Shaping a minibinder against a DUF2190 family protein

The starting design is a 93-residue helical minibinder with no reliably predicted position on its target, a bacterial DUF2190 family protein. All structures and outcomes here are computed, so experiments could tell a different story.

Target: MSATFIHDGCYLDYTPPADVLAGAVVVLADALGITRRPIPAGTLGALAMEGVFDVARTPGGVIPQGTRLFWDAAGQRATLTGVDPVTAIANRTLGIAALDSPDTAVAIRVRLNHFG

Starting binder: SPSLEDLRRQLERVYRKMGQEAPPLPPEFLRRFRALSEEEQQEVLREQIRILEKLANARTDEEVQAAYREAARFKEKVARLFGESERRQREQQ

Modelled complex:
């Protein structure tokens, strides 16, 4: 075996190039992370790679628990749309809806980075 | 200059470079896209390819974020092109 345990991996080390507020969704290469505290530019901080978070959602429609969600980086919200129909750019998978979200909701509870 | 078919094939190749299949286009987008002039259609496809190649080649989160900022500006441009095209069609009727 060629692997050494370091830690559980709930968080990644992250040094942002600019100030990042708490609750920011950070797009990495193939994944997303969320800050839980502000991180000043050039300062070592942490990105949550799992957990349950409330994020802004696309307007309209009921979203049942367990629905796959994507991150609309341009709109800064969870969306049902895997590919932006205007730009043809695939959105990163955000996770799944942790609870039902009614059609009037402006936020949705998400279990981060569920790939199942 | 490349044909629309050449641009579509290039777009498919960029998606494959990213480990993905090119997604089917929504019917309403395709209808609005087909109403654009050929020059406008080529511009939309060239910009899609350029942005996707930036994402395919991105090595850092800053490069990814920059590409998404460009995509947001491009989305506004396309919405404007669609609106202008639809106005032209009504005036021709």
């Amino acid at each position: 075996m060629s692997a050494t345990f370091i830690h559980d991996g709930c968080y990644l080390d992250y040094t942002p190039p600019a100030d990042v507020l708490a609750g920011a969704v950070v797009v990495l290469a193939d994944a997303l992370g969320i800050t839980r505290r502000p991180i000043p530019a050039g300062t070592l901080g942490a990105l949550a790679m799992e957990g349950v978070f409330d994020v802004a959602r696309t307007p309209g429609g009921v979203i049942p628990q367990g629905t796959r969600l994507f991150w609309d980086a341009a709109g800064q919200r969870a969306t049902l749309t895997g590919v932006d129909p205007v730009t043809a750019i695939a959105n990163r998978t955000l996770g799944i809806a942790a609870l039902d979200s009614p059609d009037t909701a402006v936020a949705i509870r998400v279990r981060l980075n569920h790939f199942g | 200059s490349p044909s629309l078919e050449d641009l579509r094939r290039q777009l498919e190749r960029v998606y494959r470079k990213m480990g993905q299949e090119a997604p089917p286009l929504p019917p309403e987008f395709l209808r609005r896209f087909r109403a654009l002039s050929e020059e406008e259609q080529q511009e939309v496809l060239r910009e899609q390819i350029r942005i996707l190649e930036k994402l395919a080649n991105a090595r850092t989160d800053e490069e990814v974020q920059a590409a998404y900022r460009e995509a947001a500006r491009f989305k506004e441009k396309v919405a404007r092109l669609f609106g202008e095209s639809e106005r032209r069609q009504r005036e021709q009727q």

Each trial mutates the baseline, the best binder so far. Mutations come in pairs, so neither can take sole credit or blame.

Could you tell me whether Phe74Val with Lys75Glu improves affinity? Both sit in helix 4, with no established contacts.

Result: No, predicted affinity drops. The variant also lacks a settled position, leaving no contacts to explain why.

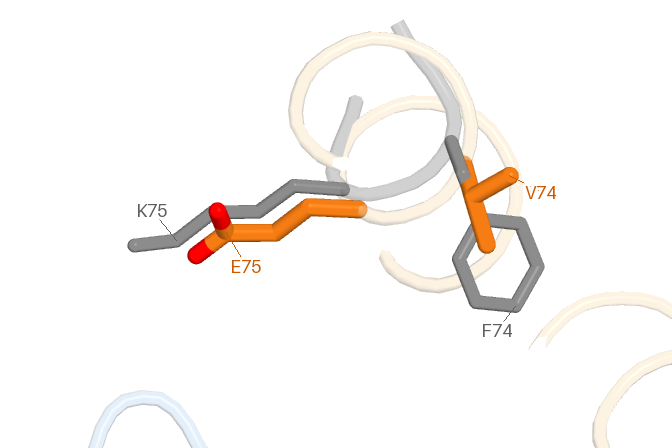
Phe74Val and Lys75Glu, with old side chains gray and new ones orange; target residues, blue elsewhere, are too distant to draw. The close-ups each come from a single predicted structure, whose polar contacts are dashed; only those that persist from model to model count as bonds in the text.

Would you keep or drop Tyr15Phe with Pro23Leu? These helix 1 and loop positions have no known partners yet.

Result: Keep it; modelled binding improves, making this the baseline. Phe15 meets target Ala88 and Leu23 meets target Val83. Nonpolar side chains probably suit this greasy loop.

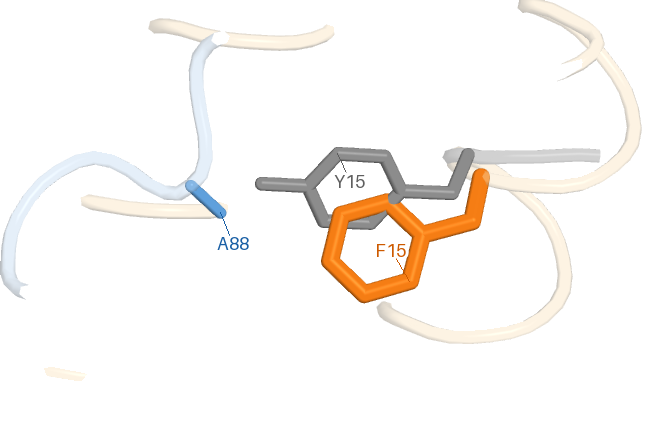
Tyr15Phe with target Ala88.

True or false: Gln48Glu with Glu62Gln would outperform the baseline? Gln48, in helix 3, hydrogen-bonds to the backbone of target Val86 and touches Thr87 and Ala88. Glu62, in helix 4, grazes target Pro17.

Result: False, it is predicted to underperform badly, with no dependable placement. Glutamate may pay for burying a charge against the loop.

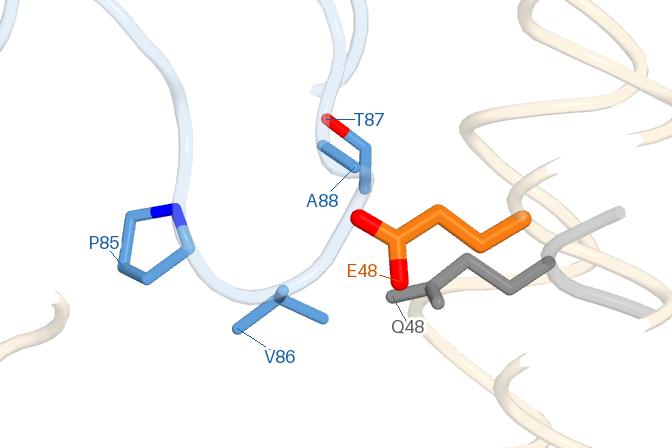
Gln48Glu with target Pro85, Val86, Thr87 and Ala88.

Would Glu62Asn with Phe74Trp tighten or loosen the grip? Glu62 skims target Pro17, while Phe74 rests on target Val86 and Thr87.

Result: Loosen it greatly, the prediction says. Docking becomes uncertain; tryptophan's larger ring may fit poorly.

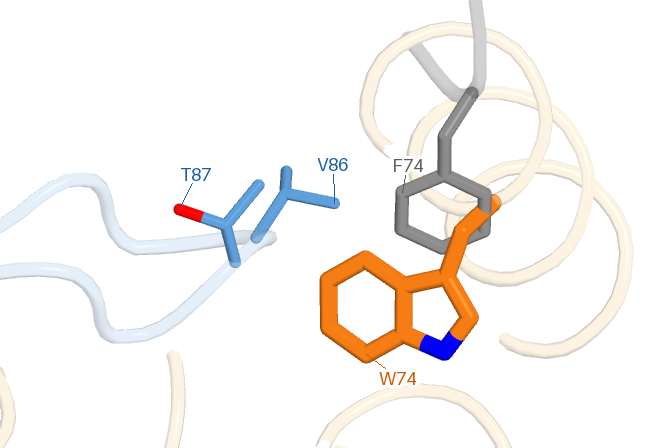
Phe74Trp with target Val86 and Thr87.

Is Phe74Leu with Val78Asp affinity-enhancing, affinity-reducing or neutral? Both helix 4 residues lean on target Val86, and Phe74 also on Thr87.

Result: Strongly affinity-reducing in the model, which finds no clear fit. Aspartate likely makes a poor neighbor for the target's valine.

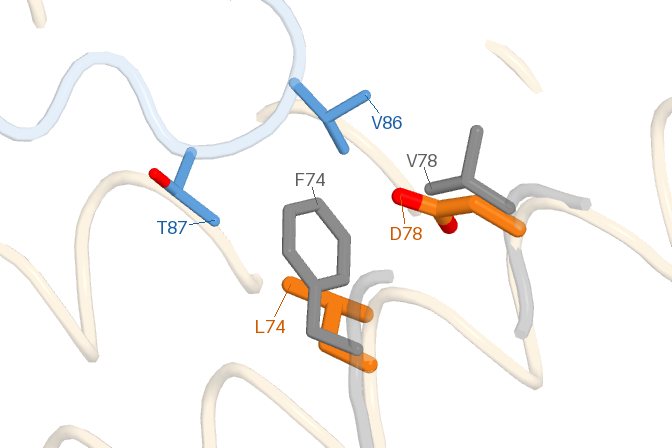
Phe74Leu and Val78Asp with target Val86 and Thr87.

Does Gln48Val with Ala72Met improve affinity? Gln48 bonds to the backbone of target Val86, and Ala72, in helix 4, touches target Ala74.

Result: No, computed affinity drops sharply and the placement turns doubtful. Valine's side chain cannot hydrogen-bond, and methionine may crowd a close approach.

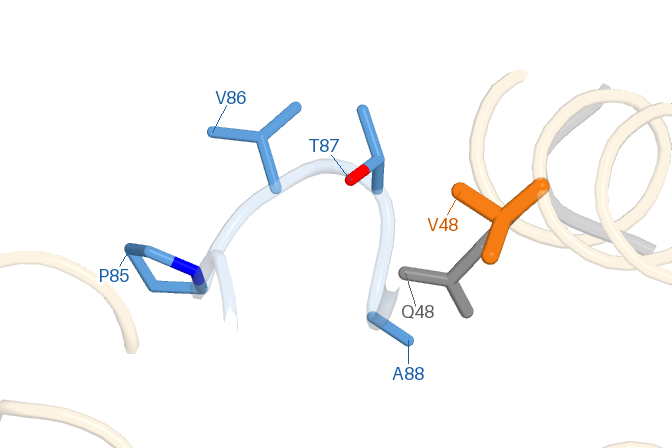
Gln48Val with target Pro85, Val86, Thr87 and Ala88.

Should Gln20Trp with Gln48Asp be kept or dropped? Gln20, in a loop, bonds to the backbone of target Ala88 and touches Ala90. Gln48 bonds to the same target loop.

Result: Drop it; predicted binding suffers heavily, and no arrangement is convincing. Replacing both glutamines probably sacrifices their hold on that backbone.

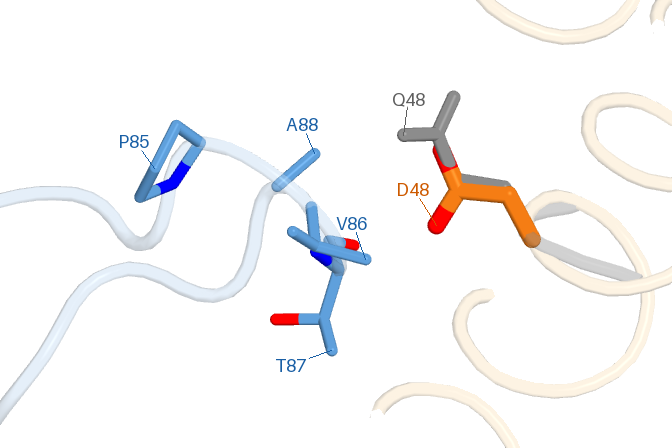
Gln48Asp with target Pro85, Val86, Thr87 and Ala88.

True or false: Leu23Pro with Glu62Leu would beat the baseline? Leu23 lies against target Val83, and Glu62 only brushes target Pro17.

Result: True, by a wide predicted margin, and it becomes the baseline. The restored Pro23 still meets Val83, while Leu62 nestles against Pro17, plausibly a better match for that nonpolar ring than the polar residues tried. The binder shifts: Leu11 gains target Val83 and Ala90, and Val14 gains Ala90. Binder Phe15, Leu25 and Phe29 leave target Ala88, Pro85 and Val86, respectively.

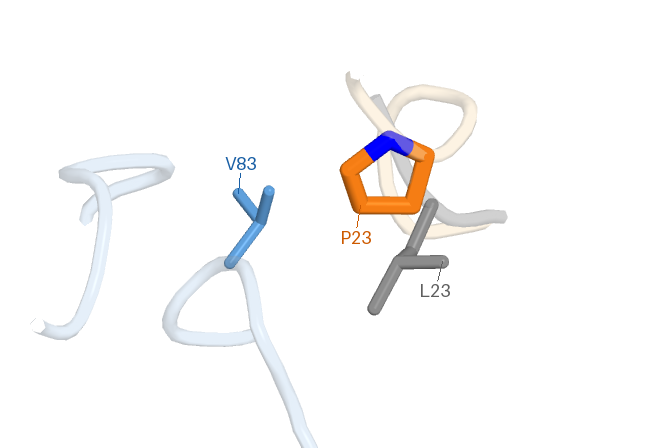
Leu23Pro with target Val83.

Would Leu11Tyr with Lys17Pro strengthen or weaken the hold? In helix 1, Leu11 covers target Val83 and Ala90, and Lys17 forms a salt bridge with target Asp30.

Result: A much weaker hold is expected, with no trustworthy docking. Proline removes the charge and may disrupt the helix, while tyrosine may be too bulky.

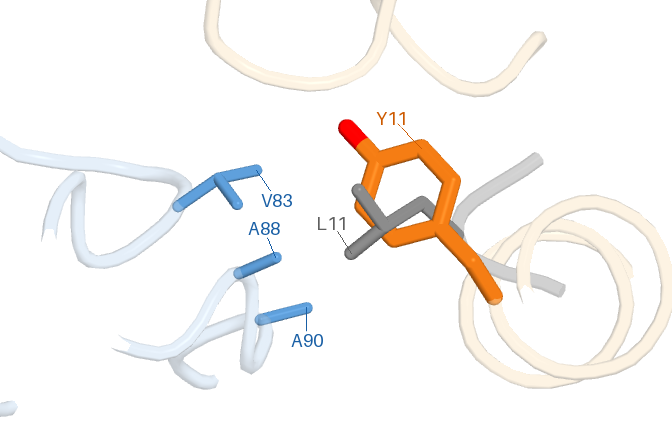
Leu11Tyr with target Val83, Ala88 and Ala90.

How would you classify the effect of Leu7Tyr with Leu55Gly on affinity? Leu7, in helix 1, grazes target Ala88; Leu55, in helix 3, grazes target Ile89 and Ala90.

Result: Strongly reducing, by prediction, and the position is unresolved. Such light contacts explain little, though glycine could destabilize the binder's helix.

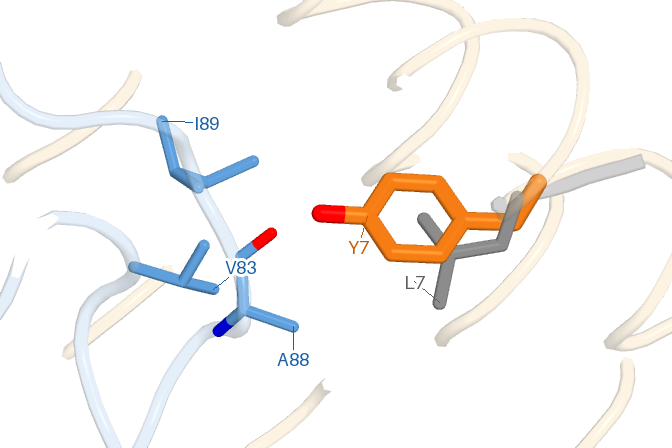
Leu7Tyr with target Val83, Ala88 and Ile89.

Can you say whether Phe15Arg with Val64Trp raises affinity? Phe15 now lies across target Gly82, Val83 and Ala90. Val64, in helix 4, meets target Val27 and Ala29.

Result: No, modelled affinity falls steeply, with no reliable fit. Arginine brings charge to a nonpolar patch, and tryptophan probably overfills valine's space.

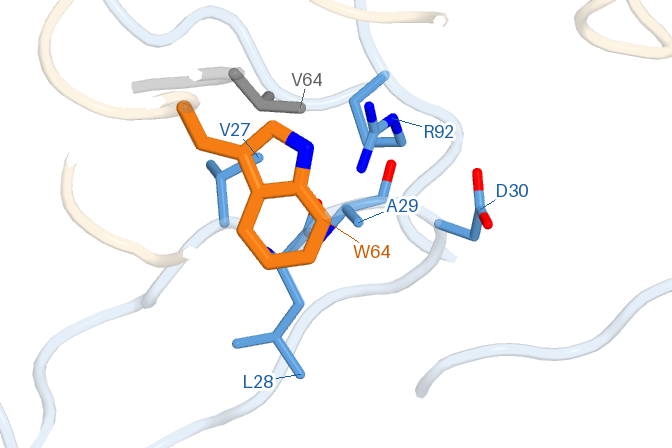
Val64Trp with target Val27, Leu28, Ala29, Asp30 and Arg92.

Would you retain or discard Leu7Phe with Phe74Met? Leu7 is just within reach of target Ala88, and Phe74 sits against target Thr87.

Result: Discard it; computed binding suffers greatly. Yet Phe7 presses on Ala88, and Met74 reaches Thr87 and Ile89. Binder Ala72 and Lys75 gain target Ala74 and Asp84, while binder Gln20 and Gln48 lose target Arg68 and Ile89. These exchanges do not clearly explain the drop.

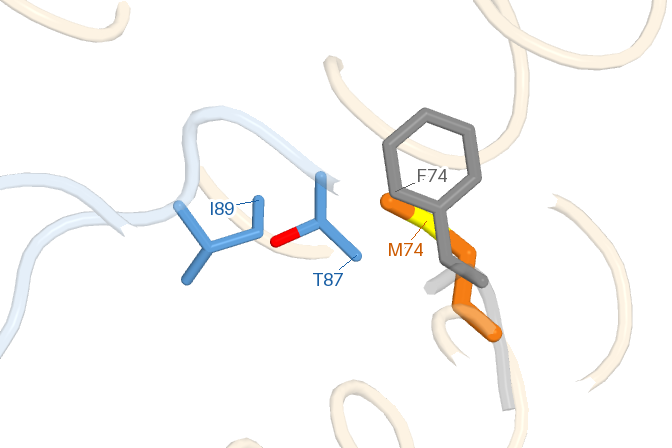
Phe74Met with target Thr87 and Ile89.

True or false: Phe29Asn with Thr60Asp would surpass the baseline? Phe29, in helix 2, rests on target Ala88, and the loop residue Thr60 skims target Ala29.

Result: False, it is expected to fall far short, and its placement is unclear. Losing the ring may cost both interface contact and internal support.

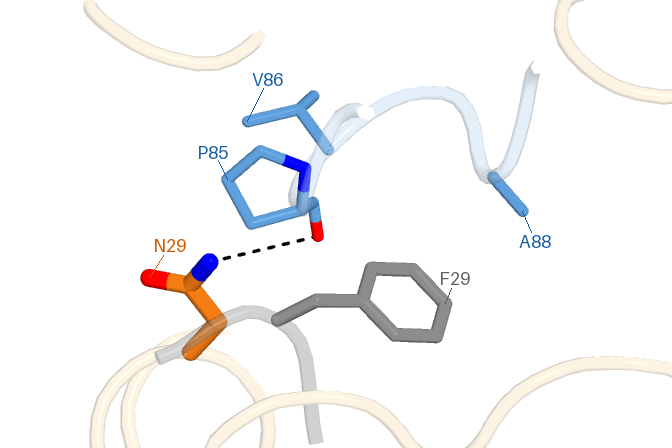
Phe29Asn with target Pro85, Val86 and Ala88.

Would Met18Glu with Asp61Asn firm up or slacken the grip? Met18, in helix 1, lies against target Arg92, and Asp61, in helix 4, against target Leu28.

Result: Firm it up, according to the model, giving a new baseline. Glu18 forms a salt bridge with Arg92 and a hydrogen bond to target Thr93. Asn61 keeps Leu28 and bonds to the backbone of target Ala29. Binder Gln65 gains a hydrogen bond to target Tyr14, while Gln20 loses target Arg68. Better-matched polar groups are the likely reason.

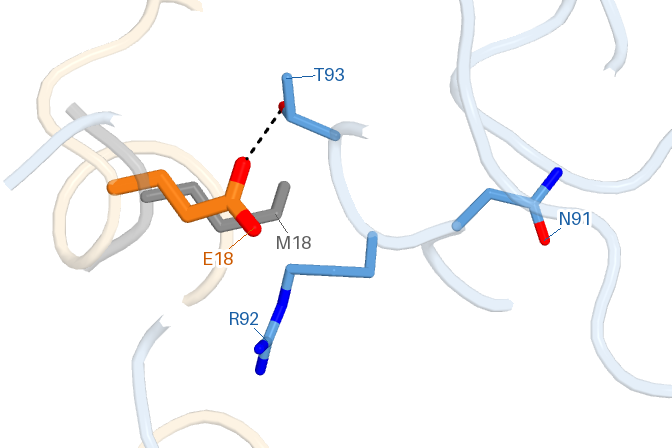
Met18Glu with target Asn91, Arg92 and Thr93.

Does Leu11Met with Gln48Asn count as enhancing, reducing or neutral for affinity? Leu11 spans target Val83 and Ala90. Gln48 now bonds to the backbone of target Thr87 and touches Ile89.

Result: Strongly reducing, as computed. Met11 keeps only Val83, and Asn48 keeps the hydrogen bond but loses Ile89. Target Thr87 trades binder Val78 for Phe29, and binder Lys75 pairs with target Asp72 but nears the like-charged Arg77. Thinner nonpolar contact may be responsible.

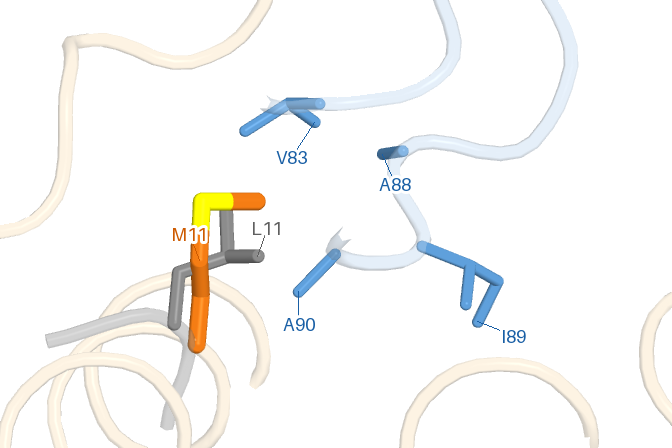
Leu11Met with target Val83, Ala88, Ile89 and Ala90.

Could you tell me whether Pro26Val with Ala71Tyr improves affinity? Pro26, in a loop, touches target Val83 and Pro85; Ala71, in helix 4, touches target Ile89.

Result: No, predicted affinity plunges and the docking becomes ambiguous. Tyrosine probably lacks room, and valine may loosen the binder's loop.

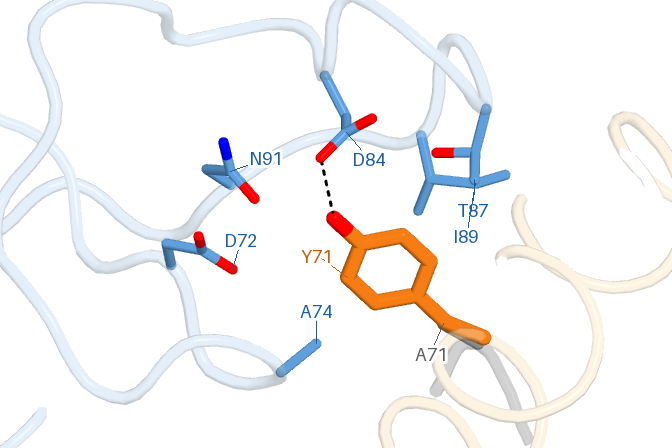
Ala71Tyr with target Asp72, Ala74, Asp84, Thr87, Ile89 and Asn91.

The best design overall carries Tyr15Phe, Met18Glu, Asp61Asn and Glu62Leu. It is predicted to bind far better than the start, with a confidently modelled interface.

Final binder: SPSLEDLRRQLERVFRKEGQEAPPLPPEFLRRFRALSEEEQQEVLREQIRILEKLANARTNLEVQAAYREAARFKEKVARLFGESERRQREQQ

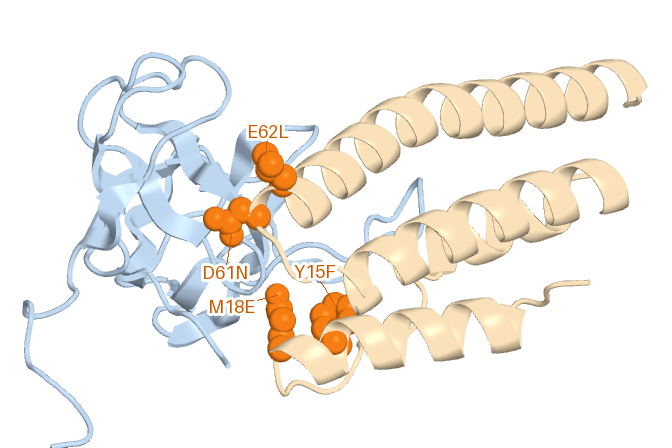
The final complex, with the target pale blue, the binder pale orange and side chains that differ from the start as orange spheres.

The predictions favor a close, mostly nonpolar wrap around the target loop from Gly82 to Ala90. Binder Leu11, Val14, Phe15, Pro23 and Pro26 cover the Val83 and Ala90 side, and Phe29 meets Ala88. Binder Ile51, Leu52 and a small Ala71 surround target Ile89, while Phe74, Val78 and Phe82 cover target Val86 and Thr87. A second nonpolar patch sets binder Leu62 on target Pro17, and Val64 and Tyr68 on target Val27.

Polar residues are favored where they have partners. Binder Lys17, Glu18 and Lys75 pair with target Asp30, Arg92 and Asp84, respectively. Binder Gln20 bonds to target Thr93, and Gln48, Asn61 and Gln65 bond to the target's backbone.

With the caution that mutations were paired, the predictions discourage charges on the nonpolar patches, large rings at binder positions 11, 64 and 71, and helix-breaking residues inside helices. Every variant replacing binder Gln48 or Phe74 is predicted to bind worse.